# Mutating a minibinder against archaeal Spt5

The starting design is a 70-residue minibinder that lays one strand and one helix against the archaeal transcription elongation factor Spt5.

Target sequence: MLFAYRVTAGQESIVADLLHEKVKKTHAPINTIIVSPRLRGYLIMESNNEIEAHKIIQNVPHIKGTLHRTMAIADLGELLHSKPVEMVLNPGDLVEVISGPFKGERAKVVRTDKEKDDVTVELIEVAVPIPVTIKTNSIRVVEAAKPNA

Starting binder: MKFELDPDGRITFSSEDAKELAKKVKIDDESLKFIEELLKILAEADEDDQFTIYFLNPKYAKIIKKALKQ

Co-folded model of the target and the binder:
Amino acid sequence: MLFAYRVTAGQESIVADLLHEKVKKTHAPINTIIVSPRLRGYLIMESNNEIEAHKIIQNVPHIKGTLHRTMAIADLGELLHSKPVEMVLNPGDLVEVISGPFKGERAKVVRTDKEKDDVTVELIEVAVPIPVTIKTNSIRVVEAAKPNA
Amino acid sequence: MKFELDPDGRITFSSEDAKELAKKVKIDDESLKFIEELLKILAEADEDDQFTIYFLNPKYAKIIKKALKQ
């Protein structure tokens, strides 16, 4: 099972190091920690024990929250491999994430980069809005910010 | 090139490094198949992407260390 944790942007490696030290000291059943510049503001943890995965992050600085659902490894792959789709995305559009670790979340488009096939969105159903950059083909438009012709 | 797993099981590598490592990892144990699937996914990412992975499970770390020596 994969778990995504929201962390202070720029602190991902520091948080990973702190978690690593805590896992060593407590012998927590955490198998893998993954960070990447592609997943700015997030840390991915792999464990067979959801309770322990959420317990280990307690009192660790820079962790701002958890996403409410687990992801499969295929979801991580879709996040990293997303291909462009023919979709008109404008800032302010309401979208739903249809694949990847944020599948099922509603978000508002902040910016797009059609040359890189990326879209930056803010998740609207979480307590703290955070920008997340994902591939355009991982979303669908729910409500456009303005009428199209 | 040479990649080293540090003493604590941490490694930083590119998508291309993941591709080479995936060719060297052979897993028959279903419980350890996560490593193979992870490396495949990382290998298919953009070549400019880099990943820092902490292989905290000793069985994972052993497999990665073995593959790095090949």

All structures and binding effects described here are computed predictions, not measurements.

The binder's second strand and the following loop pair with a target strand, through backbone hydrogen bonds from T52, Y54, L56 and N57 to target V35, I33 and N31. On one side, binder Y54 and L56 reach the target helix carrying H20. On the other, F34, L38 and I41 of the binder's second helix cover a largely apolar surface around target L2, I34 and I73. Salt bridges line the rim, including binder R10 to target D17 and binder D46 and D49 to target R38.

Each variant is made from and compared with the reference, the best design so far.

## F to H at position 34, Q to A at 50, T to W at 52

As a result of these three mutations, predicted affinity decreases sharply. Binder H34 hydrogen-bonds to target E46 and touches I73, but gives up the phenylalanine's packing against target L2 and T32. Binder A50 loses the backbone bond to target S36, while W52 adds bulk without finding a new partner. Any of the three could be responsible.

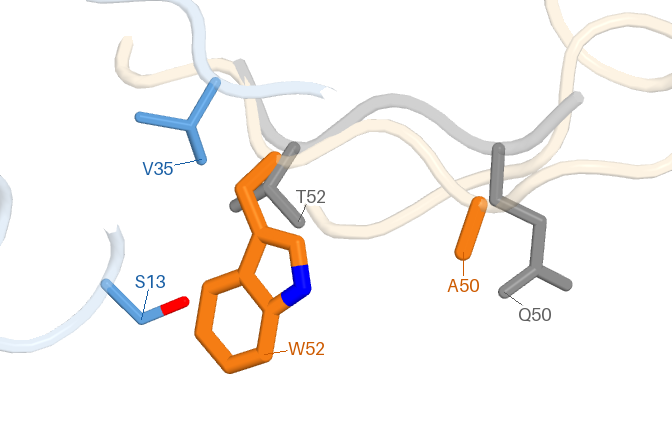
T to W at position 52 and Q to A at 50 near target S13 and V35, with old side chains gray, new ones orange and target residues blue. Dashes in these pictures mark polar contacts in a single prediction; only those that persist from model to model count as bonds in the text.

## K to E at position 66

This variant is predicted to be affinity-preserving. Neither side chain makes lasting contact with the target from the third helix, which probably explains why reversing the charge matters little. The mutation is not kept.

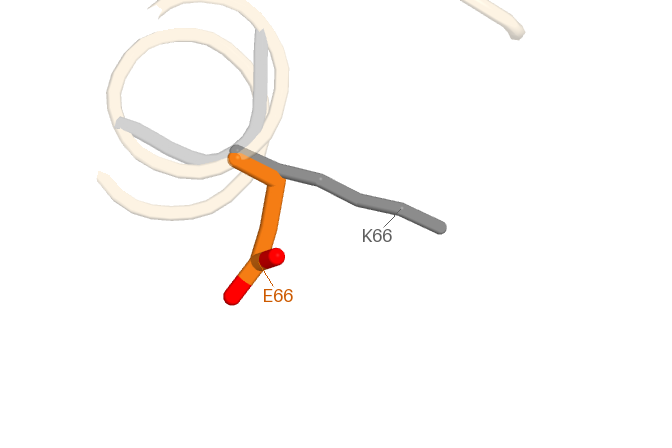
K to E at position 66, with no target residue near enough to draw.

## Y to W at position 54

The tryptophan variant probably binds about equally, by prediction. The indole, like the tyrosine hydroxyl, can donate a hydrogen bond, and the bond to target D17 survives. Extending to target S13 and V35 brings no evident benefit, so tyrosine stays.

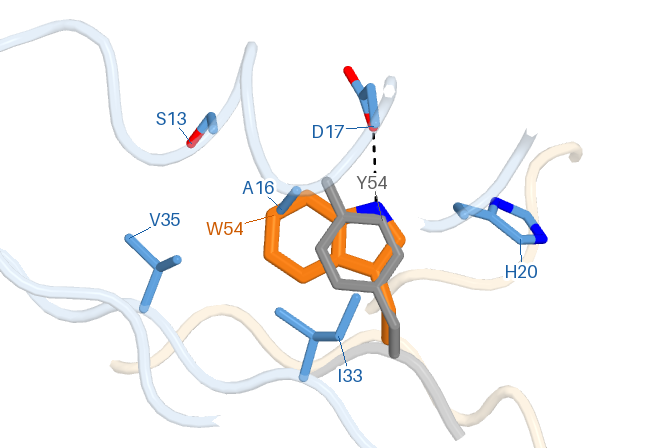
Y to W at position 54 among target S13, A16, D17, H20, I33 and V35.

## E to I at position 37, E to N at 44, F to H at 55

With these mutations, computed affinity falls steeply. Binder I37 still rests on target I73, while N44 only grazes target H81. Binder H55, whose predecessor hardly met the target, now hydrogen-bonds to target H20, I30 and I33. Meanwhile binder F51, T52 and I53 lose packing, suggesting that the strand has shifted into a poorer fit.

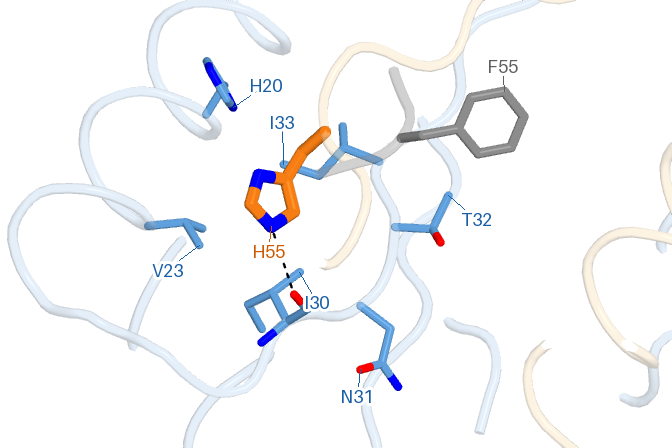
F to H at position 55 near target H20, V23, I30 and I33, with the old binder overlaid on the new pose.

## L to K at position 38, F to E at 51, I to R at 53

The prediction marks this variant as strongly affinity-lowering. The original side chains cover target I34, I73 and L80, and all three become charged. Burying charge against apolar surface is a plausible cost, but the variant has no reliable docked structure to inspect.

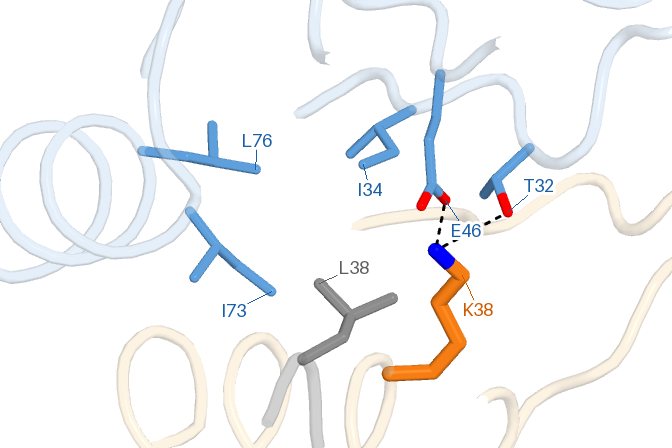
L to K at position 38, with target I34, E46, I73 and L76.

## L to P at position 38, I to W at 53, L to Y at 56

This variant is expected to bind far worse. Its placement is uncertain, so the new contacts are unknown. Proline may disrupt the helix where binder L38 met target I34 and I73, and the two larger rings may crowd the strand pairing.

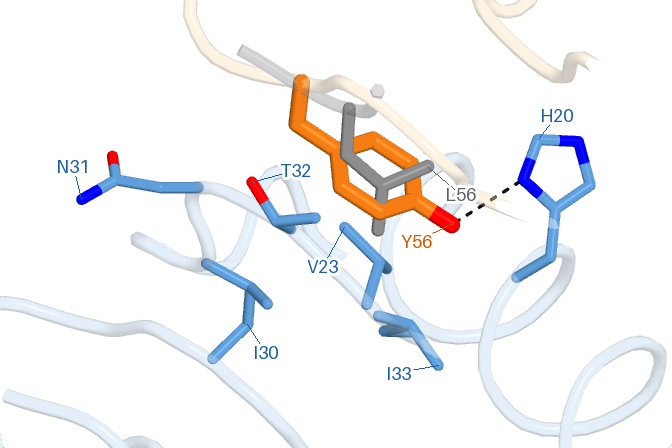
L to Y at position 56, with target H20, V23, I30 and I33.

## L to V at position 56

With valine in this loop, predicted affinity holds. The shorter side chain no longer reaches target V23 and I30, but retains H20, I33 and the backbone bond to N31. That appears sufficient, though the reference keeps its leucine.

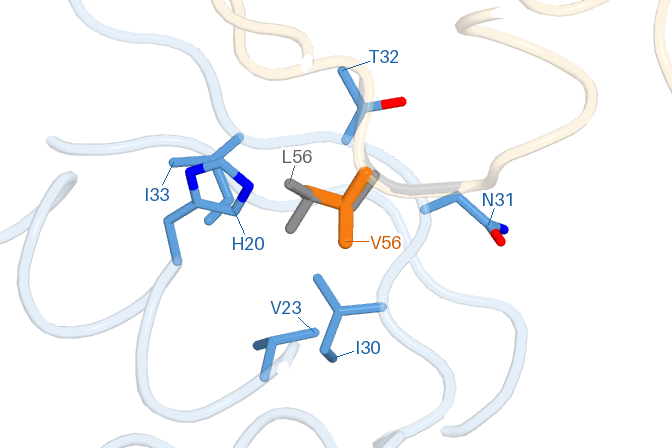
L to V at position 56 beside target H20, V23, I30, N31 and I33.

## F to L at position 34, F to R at 51, L to W at 56

This combination is computed to be strongly affinity-lowering. No dependable binding arrangement emerges. It removes the rings that lay against target L2 and L80 and puts a bulky one where leucine met target H20, but their effects cannot be separated.

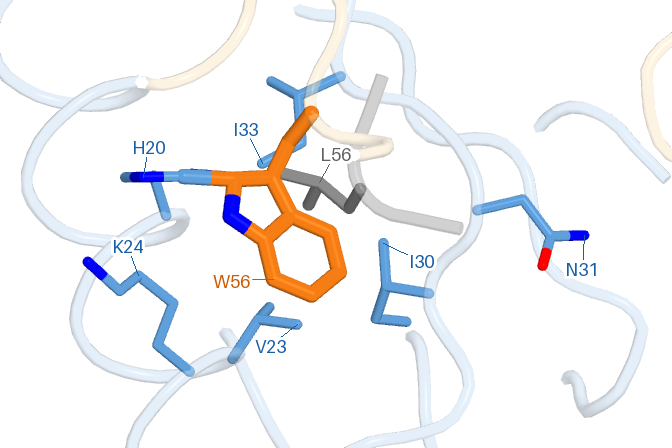
L to W at position 56, with target H20, V23, K24 and I33.

## R to L at position 10, I to L at 41, F to H at 55

As modelled, this variant probably binds far worse. Binder L10 cannot form the salt bridge to target D17, and L41 trades target H81 for L80. Binder H55 again engages target H20 and I33 while Q50, T52 and I53 lose contacts. Both histidine-55 variants thus appear to rearrange the strand, though neither isolates that mutation.

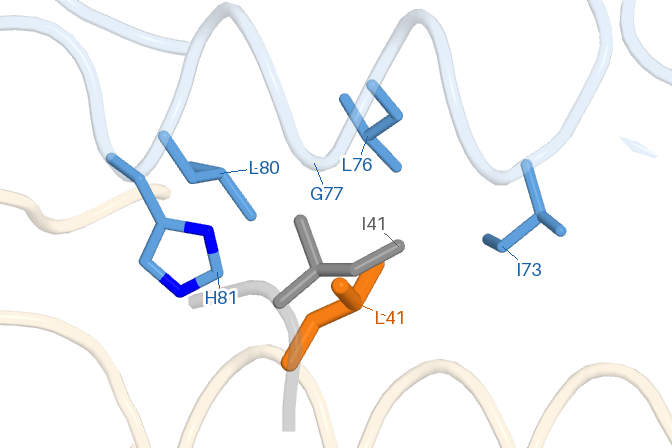
I to L at position 41 against target I73, G77, L80 and H81.

## E to S at position 44, A to V at 45, L to Y at 56

As a result of these mutations, modelled affinity decreases. Locally they look productive: binder S44 makes a backbone hydrogen bond to target H81, V45 reaches target R38 and L80, and Y56 hydrogen-bonds to target H20. Elsewhere, binder D8 and N57 each lose a hydrogen bond and Y60 leaves target N31, which may outweigh the gains.

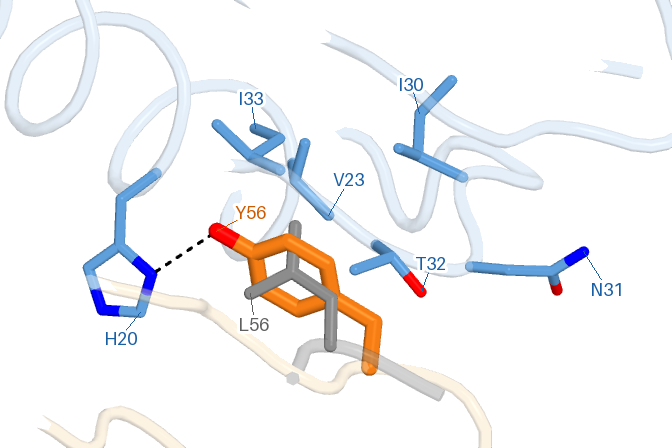
L to Y at position 56 near target H20, V23, N31 and I33.

## Q to Y at position 50

This variant comes out as affinity-preserving in the prediction. The tyrosine keeps the backbone bond to target S36 and leans on P37, while binder D46 loses its salt bridge to target R38. The changes may cancel or both be minor, and glutamine stays.

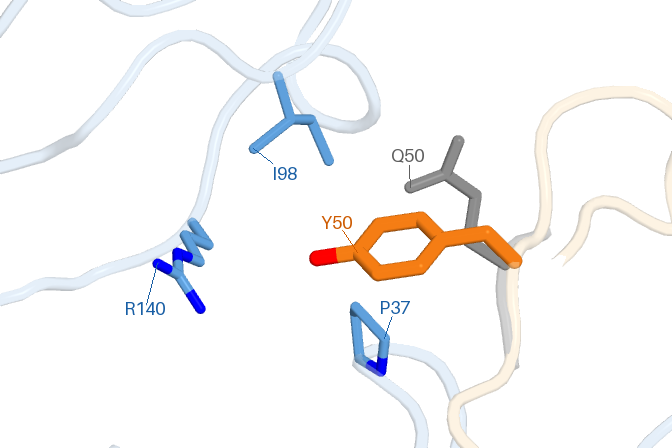
Q to Y at position 50 with target P37, I98 and R140, the old binder overlaid on the new pose.

## E to K at position 44, Y to K at 54, L to I at 56

This variant is predicted to bind worse. Binder K44 stays on target H81, K54 forms a salt bridge with target D17, and I56 loses packing against target I30 and N31. A flexible lysine may cover the surface less well than a ring, but the blame cannot be assigned.

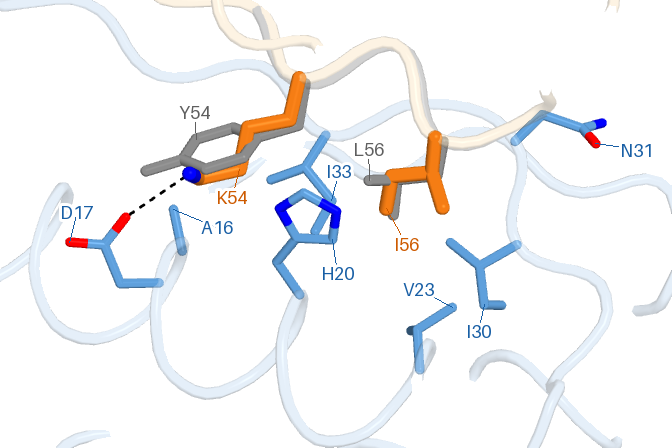
Y to K at position 54 and L to I at 56, with target D17, H20, V23 and I33.

## I to F at position 53

This single mutation lowers predicted affinity. Both side chains lie against target I34, but with the ring in place, binder F34 loses target T32 and binder D46 its salt bridge. New packing by binder F55 and Y60 does not compensate. The extra bulk may nudge its neighbours out of place. The starting design remains the reference.

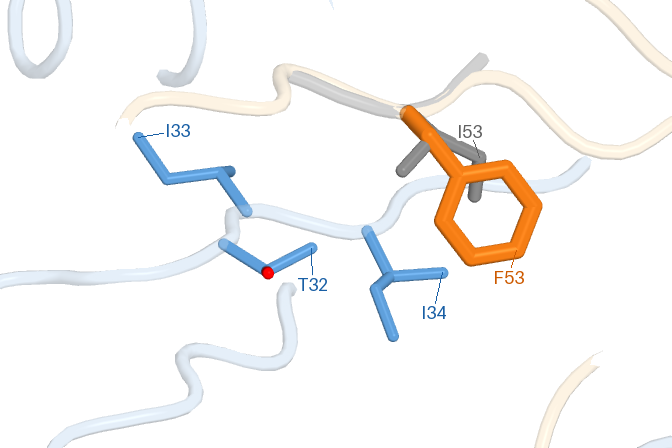
I to F at position 53 over target T32, I33 and I34.

## I to V at position 41, E to T at 44, Y to Q at 60

This variant is predicted to be affinity-enhancing and becomes the reference, with all three mutations carried forward. Binder V41 keeps target I73 but releases G77 and H81, T44 only brushes target L80 and H81, and Q60 lacks the tyrosine's hydrogen bond to target E46. These thinner contacts do not explain the gain, and no one mutation can take the credit.

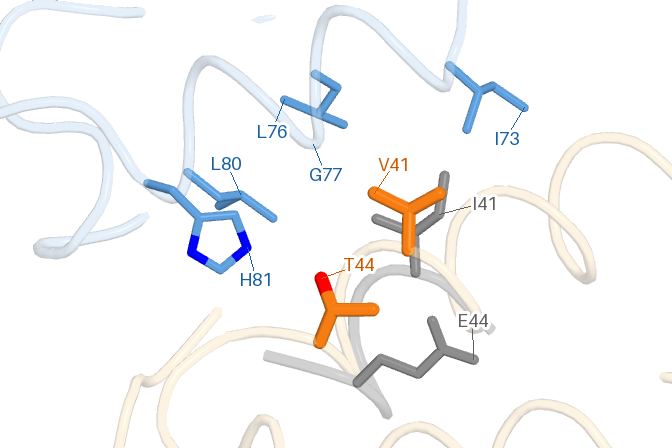
I to V at position 41 and E to T at 44, facing target I73, G77, L80 and H81.

## D to P at position 46, I to V at 53, Y to F at 54

By prediction, this variant probably binds worse than the new reference and is set aside. Binder P46 and V53 settle against target R38 and I34 respectively, where their predecessors in this reference make little contact. Binder F54 keeps the ring's packing but cannot hydrogen-bond to target D17. That loss is a plausible cause, though it is not tested alone.

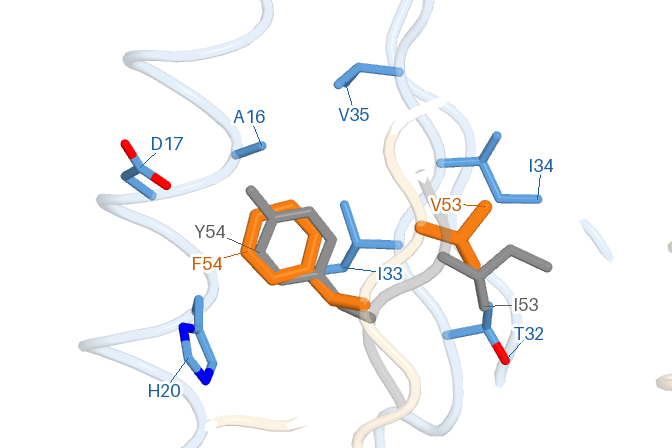
Y to F at position 54 and I to V at 53, with target D17, H20, I33 and I34.

## F to W at position 34

As a result of this mutation, predicted affinity increases, and the tryptophan is kept. In the reference, phenylalanine touches target L2, E46 and I73. The indole retains these and adds target T32 and I34. Binder L38 also regains target I73, although D8 loses its backbone bond to target H20. The broader ring probably fills this largely apolar patch more completely.

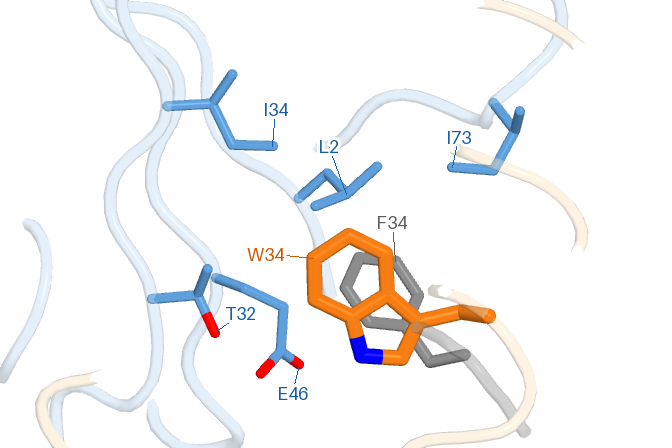
F to W at position 34 among target L2, T32, I34, E46 and I73.

## The final design and what Spt5 asks of a binder

The best design carries W34, V41, T44 and Q60, and is predicted to bind far better than the start, with a confidently modelled interface.

Final binder: MKFELDPDGRITFSSEDAKELAKKVKIDDESLKWIEELLKVLATADEDDQFTIYFLNPKQAKIIKKALKQ

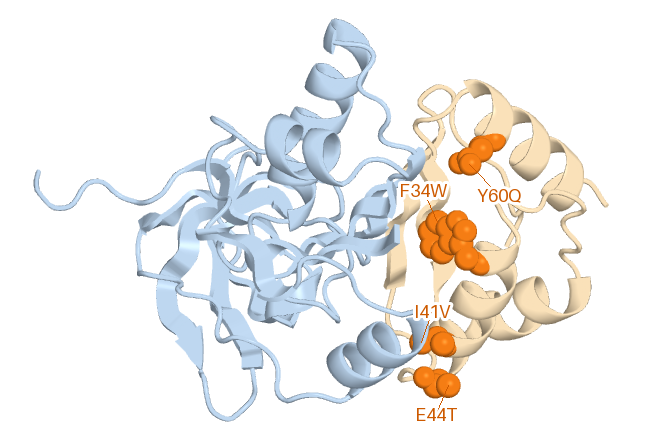
The final complex, with the target pale blue, the binder pale orange and side chains that differ from the start as orange spheres.

The predictions favor a binder strand paired with target N31 to V35, flanked by well-fitted apolar side chains. Binder position 34 prefers a large aromatic, tryptophan being the only gain traced to a single mutation. Binder L38, V41, F51 and I53 complete the cover over target I34, I73 and L80. Position 54 suits a ring that can hydrogen-bond to target D17, either tyrosine or tryptophan, and position 56 accepts leucine or valine. At the rim, the final model has salt bridges to target D17 and R38, and binder T44 hydrogen-bonds to target H81.

The predictions disfavor phenylalanine at binder position 53. On the weaker evidence of combined mutations, they also argue against charge at 38, 51 and 53, proline in the second helix, histidine at 55 and large rings at 56. Extra contacts alone are a poor guide, since several variants gain them and are still predicted to bind worse.